# Designing a minibinder for bacterial hypoxanthine phosphoribosyltransferase

Target, bacterial hypoxanthine phosphoribosyltransferase: MVPERIELRGRAFRLFVRRDEIAERVRALAEQLRHDYAGTEPVCLIVLKGAFVFAADLLRQLPLACTIETIRARSYGAAMVSSGTVHIEAPALELRGRDVLLIEDIVDTGLTLQELVRFLEAQQPASLRIVTLLAKPAAHHLGLPLAYIGLQIPPVFVVGYGMDYAEAGRNLPDIYAAEPIAEGQSGL

Starting binder: MLTPEELEAFARLYYKEYIEPKGFASEQMLKIFLEMVKKEPEKYEKFFKANAPELFKKFLKKLQ

Predicted starting complex, target first:
């Protein structure tokens, strides 16, 4: 039985997207990617930590020769907005001339992702495209290469399927939306 | 400041304009979105003005 409501770190959440719906969207994305990348060997670059669940399910459905790599990008200071500095943790990557597929869990404003894209483009790949499970409408404002979107969602804060609230909820198989609290709060 | 009914009408328009065209609409997603808007009307009105200004202006013109 899938709980309609859960609590994480003292905050209430409502069932938002069920696992069977997620699986359907992942299957559709995999089919599209298999078609578009046929005959190529992309570098599939997973943005940790949030995308690890989505990437595992997606990549297991891609019968393509591909290289799997990971990357992590953070803004400095959780309270700071747009310091202009993003800390990127990645292995030594050889991306020049490669087809790069960046795998994300969700894109909201895309500000941190924009810095990651700039970092990757500086390495002169043959192509760079993003597949994301979720996108909010603001994700389309920065001209990011969001070539593949699993599901467009309204501006609500979500957890589950790799996404967290204070490091809780990443292993939930369904996606939950945060209920409001009395004070101002993030999630838009 | 929109009335609760006007704010809900705009939220439905926002959803139709920005969410539904991506092909997969969920009754649950819409339901949750409208509930969040109803519970935090000032937050969402501010958000709509900032993030969908042209759609918001068009909507206001229809209200006179």
């Amino acid at each position: 039985m899938v709980p309609e409501r859960i609590e994480l770190r003292g905050r209430a959440f409502r069932l938002f997207v069920r696992r069977d719906e997620i699986a359907e969207r992942v299957r559709a994305l995999a089919e599209q990617l298999r078609h578009d990348y046929a005959g190529t060997e992309p570098v599939c670059l997973i943005v940790l930590k949030g995308a690890f669940v989505f990437a595992a399910d997606l990549l297991r459905q891609l019968p393509l020769a591909c290289t799997i790599e990971t990357i992590r990008a953070r803004s400095y200071g959780a309270a700071m907005v747009s310091s202009g500095t993003v800390h990127i943790e990645a292995p030594a990557l050889e991306l020049r001339g490669r087809d790069v597929l960046l795998i994300e869990d969700i894109v909201d404003t895309g500000l941190t992702l924009q810095e990651l894209v700039r970092f990757l483009e500086a390495q002169q790949p043959a192509s760079l495209r993003i597949v994301t499970l979720l996108a909010k409408p603001a994700a389309h404002h920065l001209g990011l290469p969001l070539a593949y979107i699993g599901l467009q969602i309204p501006p609500v804060f979500v957890v589950g399927y790799g996404m967290d609230y204070a490091e809780a909820g990443r292993n939930l198989p369904d996606i939950y939306a945060a209920e409001p609290i009395a004070e101002g709060q993030s999630g838009l | 400041m929109l009335t609760p009914e006007e704010l809900e009408a705009f939220a439905r328009l926002y959803y139709k304009e920005y969410i539904e065209p991506k092909g997969f609409a969920s009754e649950q997603m819409l339901k949750i979105f409208l509930e969040m808007v109803k519970k935090e009307p000032e937050k969402y009105e501010k958000f709509f003005k900032a993030n969908a200004p042209e759609l918001f202006k068009k909507f206001l013109k229809k209200l006179q």

Every structure and binding effect described here is predicted by computation, not measured.

## Trial 1

If we make Q28V+M29V+I32L in the binder, do we lose predicted affinity? Yes, it falls sharply.

In the starting binder's second helix, Q28 hydrogen-bonds to the backbone of target L15, while M29 and I32 both lie against target F16. Valine cannot make that side-chain bond, and the other swaps reshape a hydrophobic patch. Either could matter, but the variant cannot be placed reliably on the target.

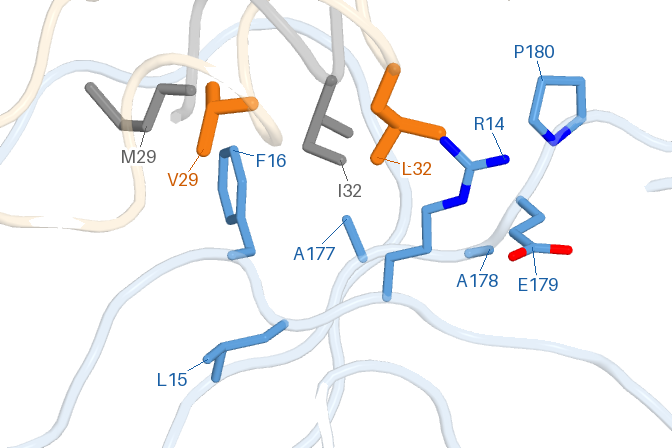
M29V and I32L near target R14, L15 and F16, with old side chains in gray, new ones in orange and target residues in blue. Dashes in these pictures mark polar contacts in a single prediction; the text follows the consensus of the predictions, so the two can differ.

## Trial 2

Is K22Y+F24Y+F47Y tolerated without loss of predicted affinity? Yes, and modelled affinity even improves.

In the binder's loop, Y22 keeps the lysine's contact with target Q152 and adds packing and a hydrogen bond with target H140. Y24 stays against target L151 and hydrogen-bonds to target E21, which phenylalanine's side chain cannot do. Y47, in the third helix, still meets target P155. The new polar contacts plausibly help, and all three swaps carry forward.

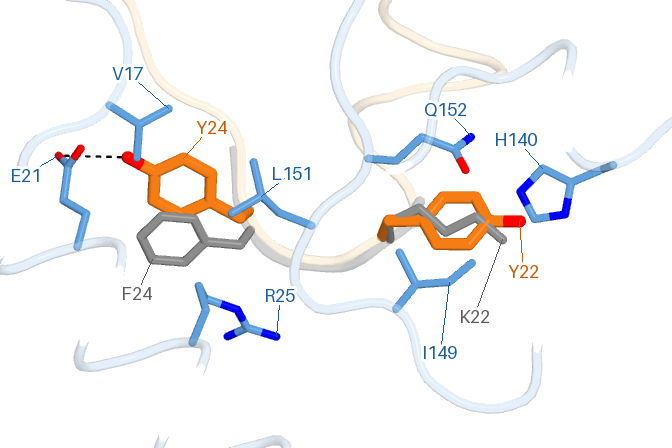
F24Y and K22Y with target E21, H140, L151 and Q152.

## Trial 3

Is F33W+N51D better, worse or tied with the best design so far? The prediction is a tie.

In the second helix, the larger W33 adds target V156 to the existing contacts with target P154 and P155. In the third, D51 keeps a backbone hydrogen bond to target H141, adds another bond to it and touches target A138. These additions bring no evident benefit, and neither swap is kept.

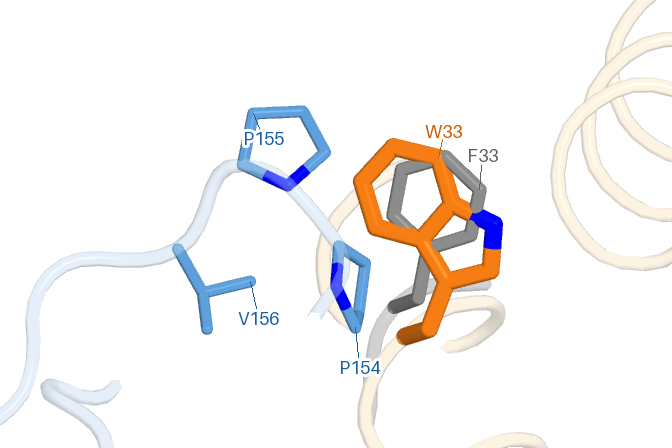
F33W beside target P154, P155 and V156.

## Trial 4

Is it true that E17F+I32Y+F33W would impair recognition of the target? True, recognition is predicted to suffer greatly.

Binder position 17 makes no lasting contact either way. Y32 keeps the isoleucine's partners, target R14 and F16, and reaches target V156, A177 and A178. Meanwhile, binder Y15 and Q28 lose their holds on target P154 and L15, respectively. Since W33 is tolerated in trial 3, crowding by Y32, perhaps together with W33, is a plausible cause.

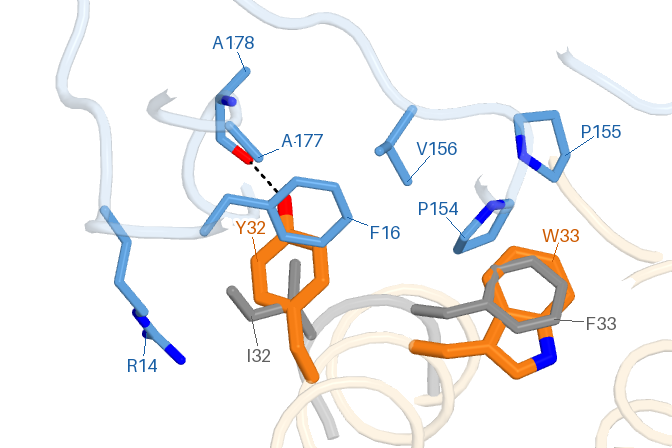
I32Y and F33W among target R14, F16, P154, P155 and A178.

## Trial 5

Is Y22M+Y47V+N51S predicted to bind the target more strongly? No, it is expected to bind more weakly.

M22 touches target I149 and Q152 but gives up the tyrosine's packing and hydrogen bond with target H140. V47 still meets target P155, and S51 retains the backbone bond to target H141. Losing H140 may explain the decline, although the smaller side chains in the third helix could contribute.

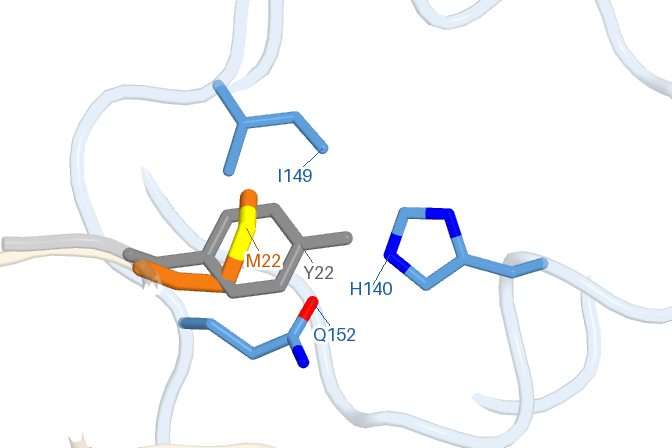
Y22M beside target H140, I149 and Q152.

## Trial 6

If we make Y24F+M29L, do we lose affinity? Yes, predicted affinity falls.

Without its hydroxyl, binder residue 24 loses the hydrogen bond to target E21 and rests against target R25 instead of L151. L29 touches target F16 just as methionine does. The contacts point toward the loop tyrosine as the main loss, but leucine's branched shape may also fit less well.

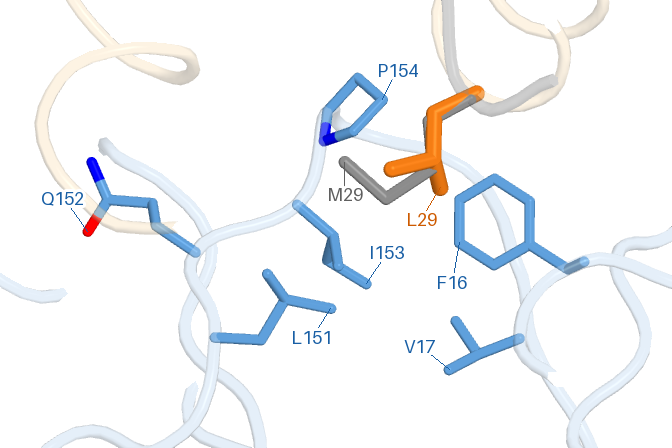
M29L near target F16, L151 and I153.

## Trial 7

Is Y22G+M36D+E40Y tolerated without loss of affinity? No, computed affinity is lost.

G22 leaves target H140 and only grazes target Q152. In the second helix, D36 trades methionine's contacts with target A178, E179 and P180 for target V156. Y40 stays on target P180 and adds a hydrogen bond to the backbone of target I181. A more flexible loop and a charge beside nonpolar residues probably outweigh that bond.

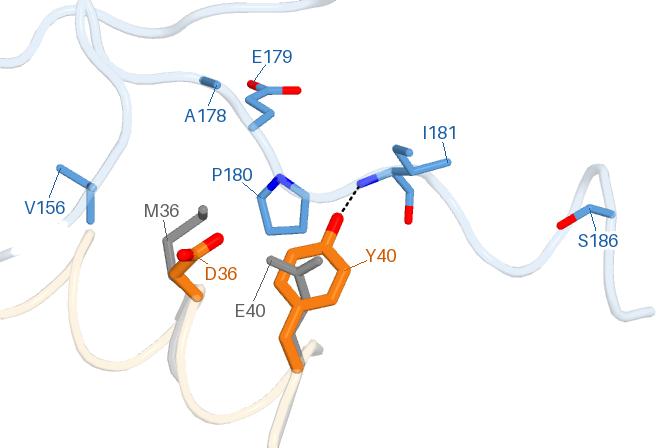
M36D and E40Y with target V156, P180 and I181.

## Trial 8

Which describes E6Q+K39E+N51Y: better, worse or a tie? Better, according to the prediction.

Binder position 6 has no stable contact, and position 39 touches target P180 with either charge. Y51 exchanges asparagine's contacts with target H141 for packing against target T109 and A138. Elsewhere, binder Y47 gains a hydrogen bond to target D108, and binder F33 reaches target V156. The new ring may seat the third helix better, though its effect is not isolated. All three swaps carry forward.

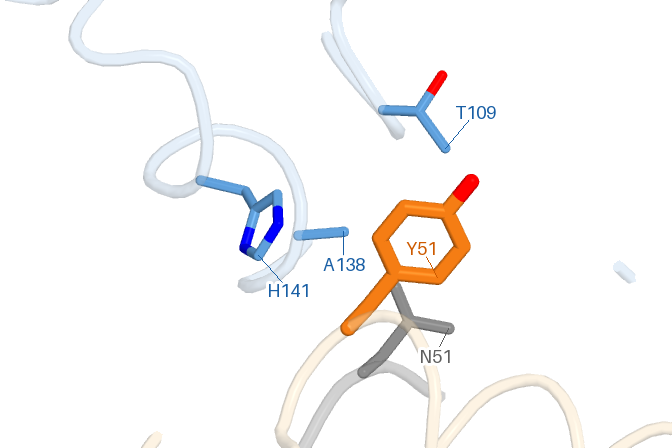
N51Y near target T109, A138 and H141.

## Trial 9

Would Y24L+Y44V impair recognition of the target? Yes, modelled recognition is severely impaired.

In the best design so far, Y24 lies against target R25 and L151; leucine keeps only L151. Y44, in the third helix, both touches target P155 and hydrogen-bonds to its backbone. The short V44 does neither, merely brushing target L188. Binder M36 also leaves target E179 and P180, suggesting that the disturbance spreads beyond the swapped positions.

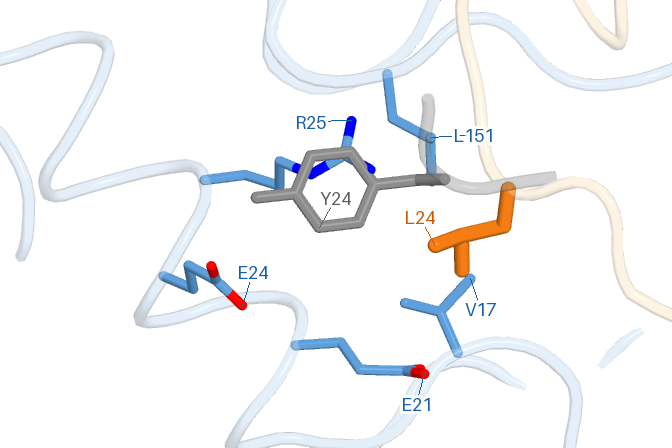
Y24L with target E21, R25 and L151.

## Trial 10

Is Y15V+Y24W predicted to bind more strongly? No, the prediction is for weaker binding.

Y15, in the first helix, rests on target P154, whereas valine makes no lasting contact. W24 keeps target L151 but loses target R25, so the larger ring finds no extra partners. The bond between binder Y47 and target D108 also disappears. Poorer packing at either swapped position could account for the result.

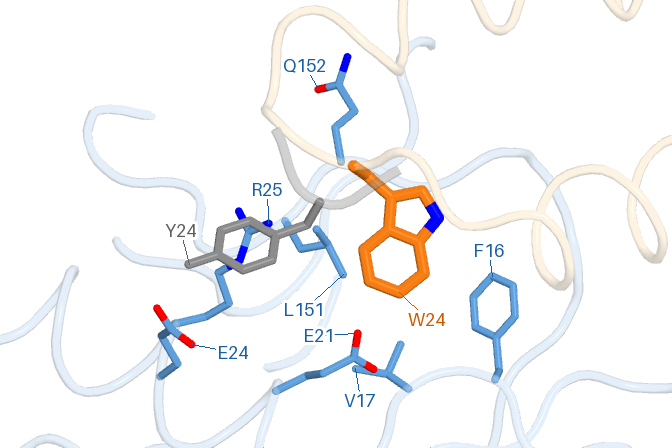
Y24W near target E21, R25 and L151.

## Trial 11

If we make F33M+Y47F, does affinity drop? Yes, predicted affinity drops steeply.

Beforehand, F33 covers target P154, P155 and V156, while Y47 touches target P155 and hydrogen-bonds to target D108. The swaps remove one ring and the other's hydroxyl, and no dependable bound arrangement emerges. Aromatic rings stack well against prolines, and the starting binder manages with F47, so suspicion falls more on F33M.

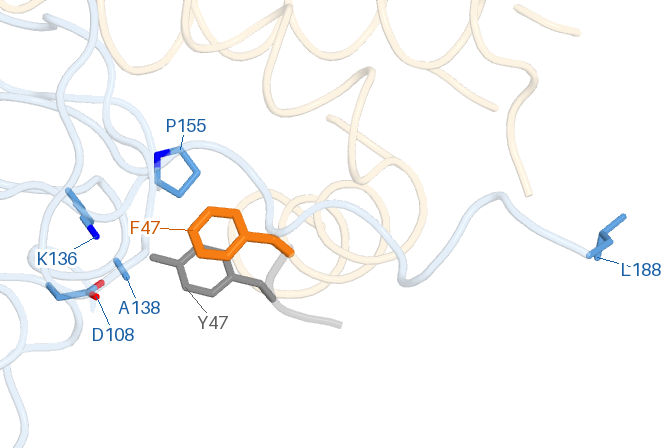
Y47F beside target D108, P155 and L188.

## Trial 12

Can the binder take I19V+F33M+E40V without losing affinity? No, the computed loss is large.

In the first helix, I19 touches target P137, Q152, I153 and P154; the shorter valine keeps only the last two. M33 still meets target P154 and P155 but loses V156. Binder position 40 has no persistent contact in either design. Thinner packing at the center of the interface is a likely explanation.

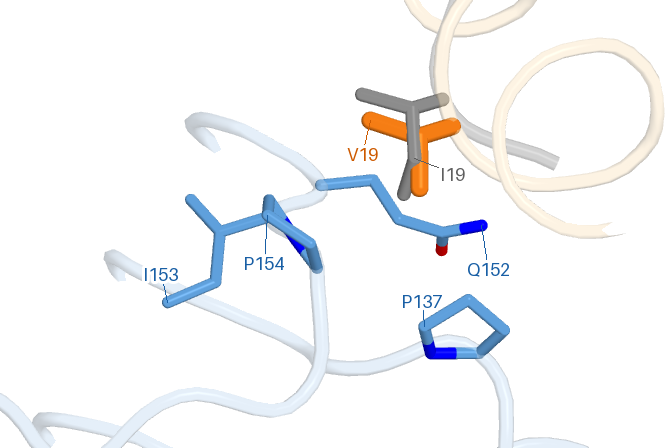
I19V among target P137, Q152, I153 and P154.

## Trial 13

Does L30K+M36I come out better, worse or tied? Its predicted binding is better.

Both swaps lie in the second helix, where position 30 stays clear of the target. I36 keeps target P180 and exchanges target E179 for V156, a natural partner for a branched hydrophobic side chain. That fit may explain the gain, though K30 could help indirectly. Binder Y47 loses its bond to target D108, so that bond appears dispensable. Both swaps carry forward.

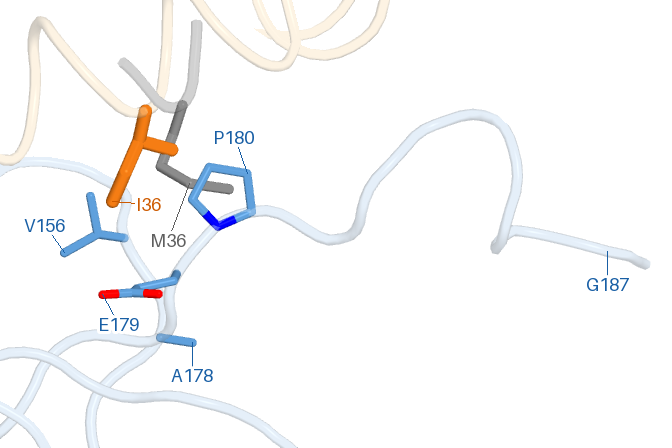
M36I with target V156, E179 and P180.

## Trial 14

Is it true that Y22L+I32Y+I36D would impair recognition? True, and the predicted damage is large.

The swaps alter three contact points: Y22 on target H140 and Q152, I32 on target R14 and F16, and I36 on target V156 and P180. The variant's placement is too uncertain to assign new contacts. A lost hydrogen bond, added bulk and a charge on a nonpolar patch may all contribute, echoing trials 4, 5 and 7.

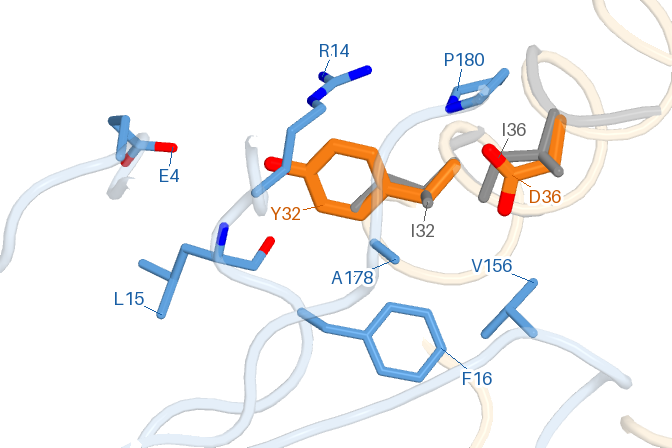
I32Y and I36D, overlaid on the earlier design's pose, near target R14, F16, V156 and P180.

## Trial 15

Is Y22R+F33L expected to bind more strongly? No, it is predicted to bind far more weakly.

Arginine replaces the ring on target H140 with a flexible, charged chain. Leucine remains hydrophobic but lacks the flat face that F33 offers target P154 and P155. Both rings may matter, although without a trustworthy model of this complex the contacts cannot settle the cause.

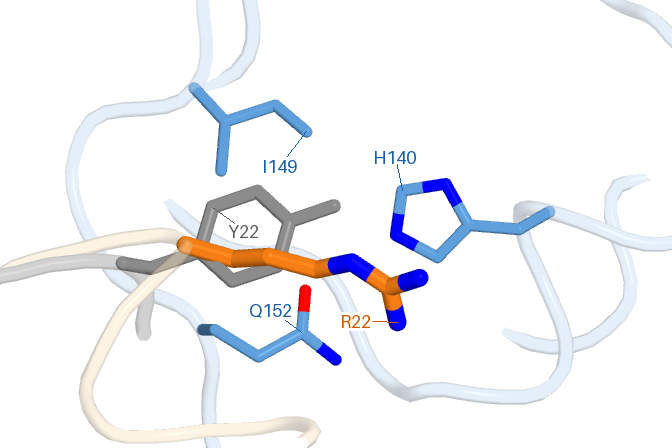
Y22R near target H140, I149 and Q152.

## Trial 16

If we make Y24E+I32A, do we lose affinity? Yes, modelled affinity falls.

Here Y24 hydrogen-bonds to target E21 and lies against target R25 and L151. Binder E24 only skims L151, perhaps repelled by E21. A32 still touches target R14 and F16, with less surface to offer. Binder Q28 also shifts its hydrogen bond from target L15 to target E4. Neither swap is kept.

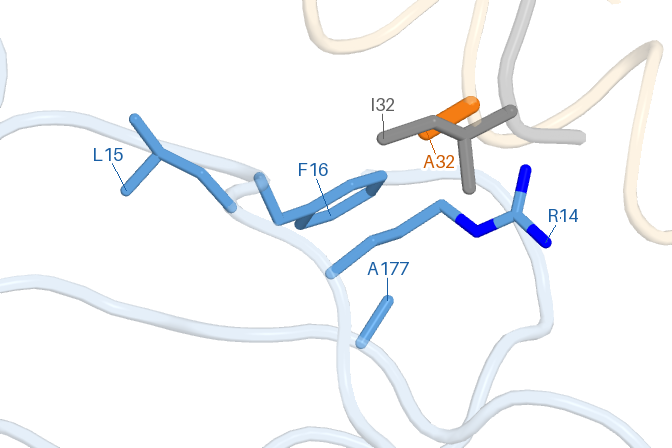
I32A beside target R14, L15 and F16.

## What this target wants from a binder

The best design overall comes from trial 13. It carries E6Q+K22Y+F24Y+L30K+M36I+K39E+F47Y+N51Y and is predicted to bind far better than the starting binder.

Final binder: MLTPEQLEAFARLYYKEYIEPYGYASEQMKKIFLEIVKEEPEKYEKYFKAYAPELFKKFLKKLQ

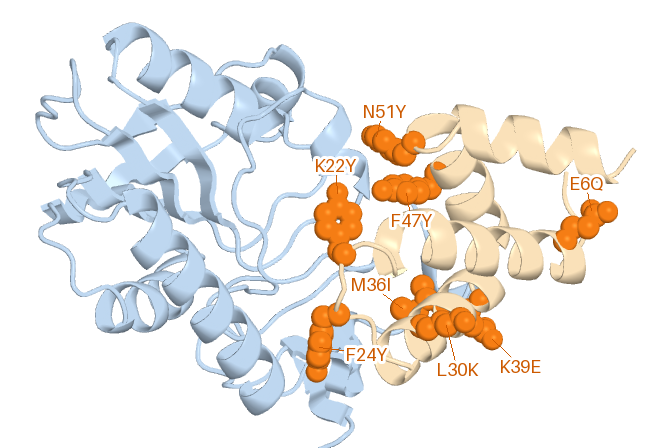
The final complex, with the target in pale blue, the binder in pale orange and side chains that differ from the start as orange spheres.

The predictions favor an aromatic and hydrophobic center over target P137, P154 and P155, supplied by binder Y14, Y15, Y18, I19, F33, Y44 and Y47. Position 33 seems to need a ring: tryptophan ties in one combination, while every variant with methionine or leucine fares much worse. Nearby, medium-sized nonpolar side chains are favored, with M29 and I32 on target F16 and I36 on target V156 and P180.

Around that center, the predictions favor tyrosines, which can both pack and hydrogen-bond: Y22 at target H140, Y24 at target E21 and L151, and Y44 at the backbone of target P155. Binder Y51 covers target T109 and A138, Q28 bonds to the backbone of target L15, and E35 forms a salt bridge with target R14.

The predictions argue against replacing the loop tyrosines, shortening binder residues 15, 19 or 44 to valine, changing I32 or putting aspartate at 36. Extra contacts alone do not ensure improvement. Because every trial combines swaps, each preference for a single position remains an inference.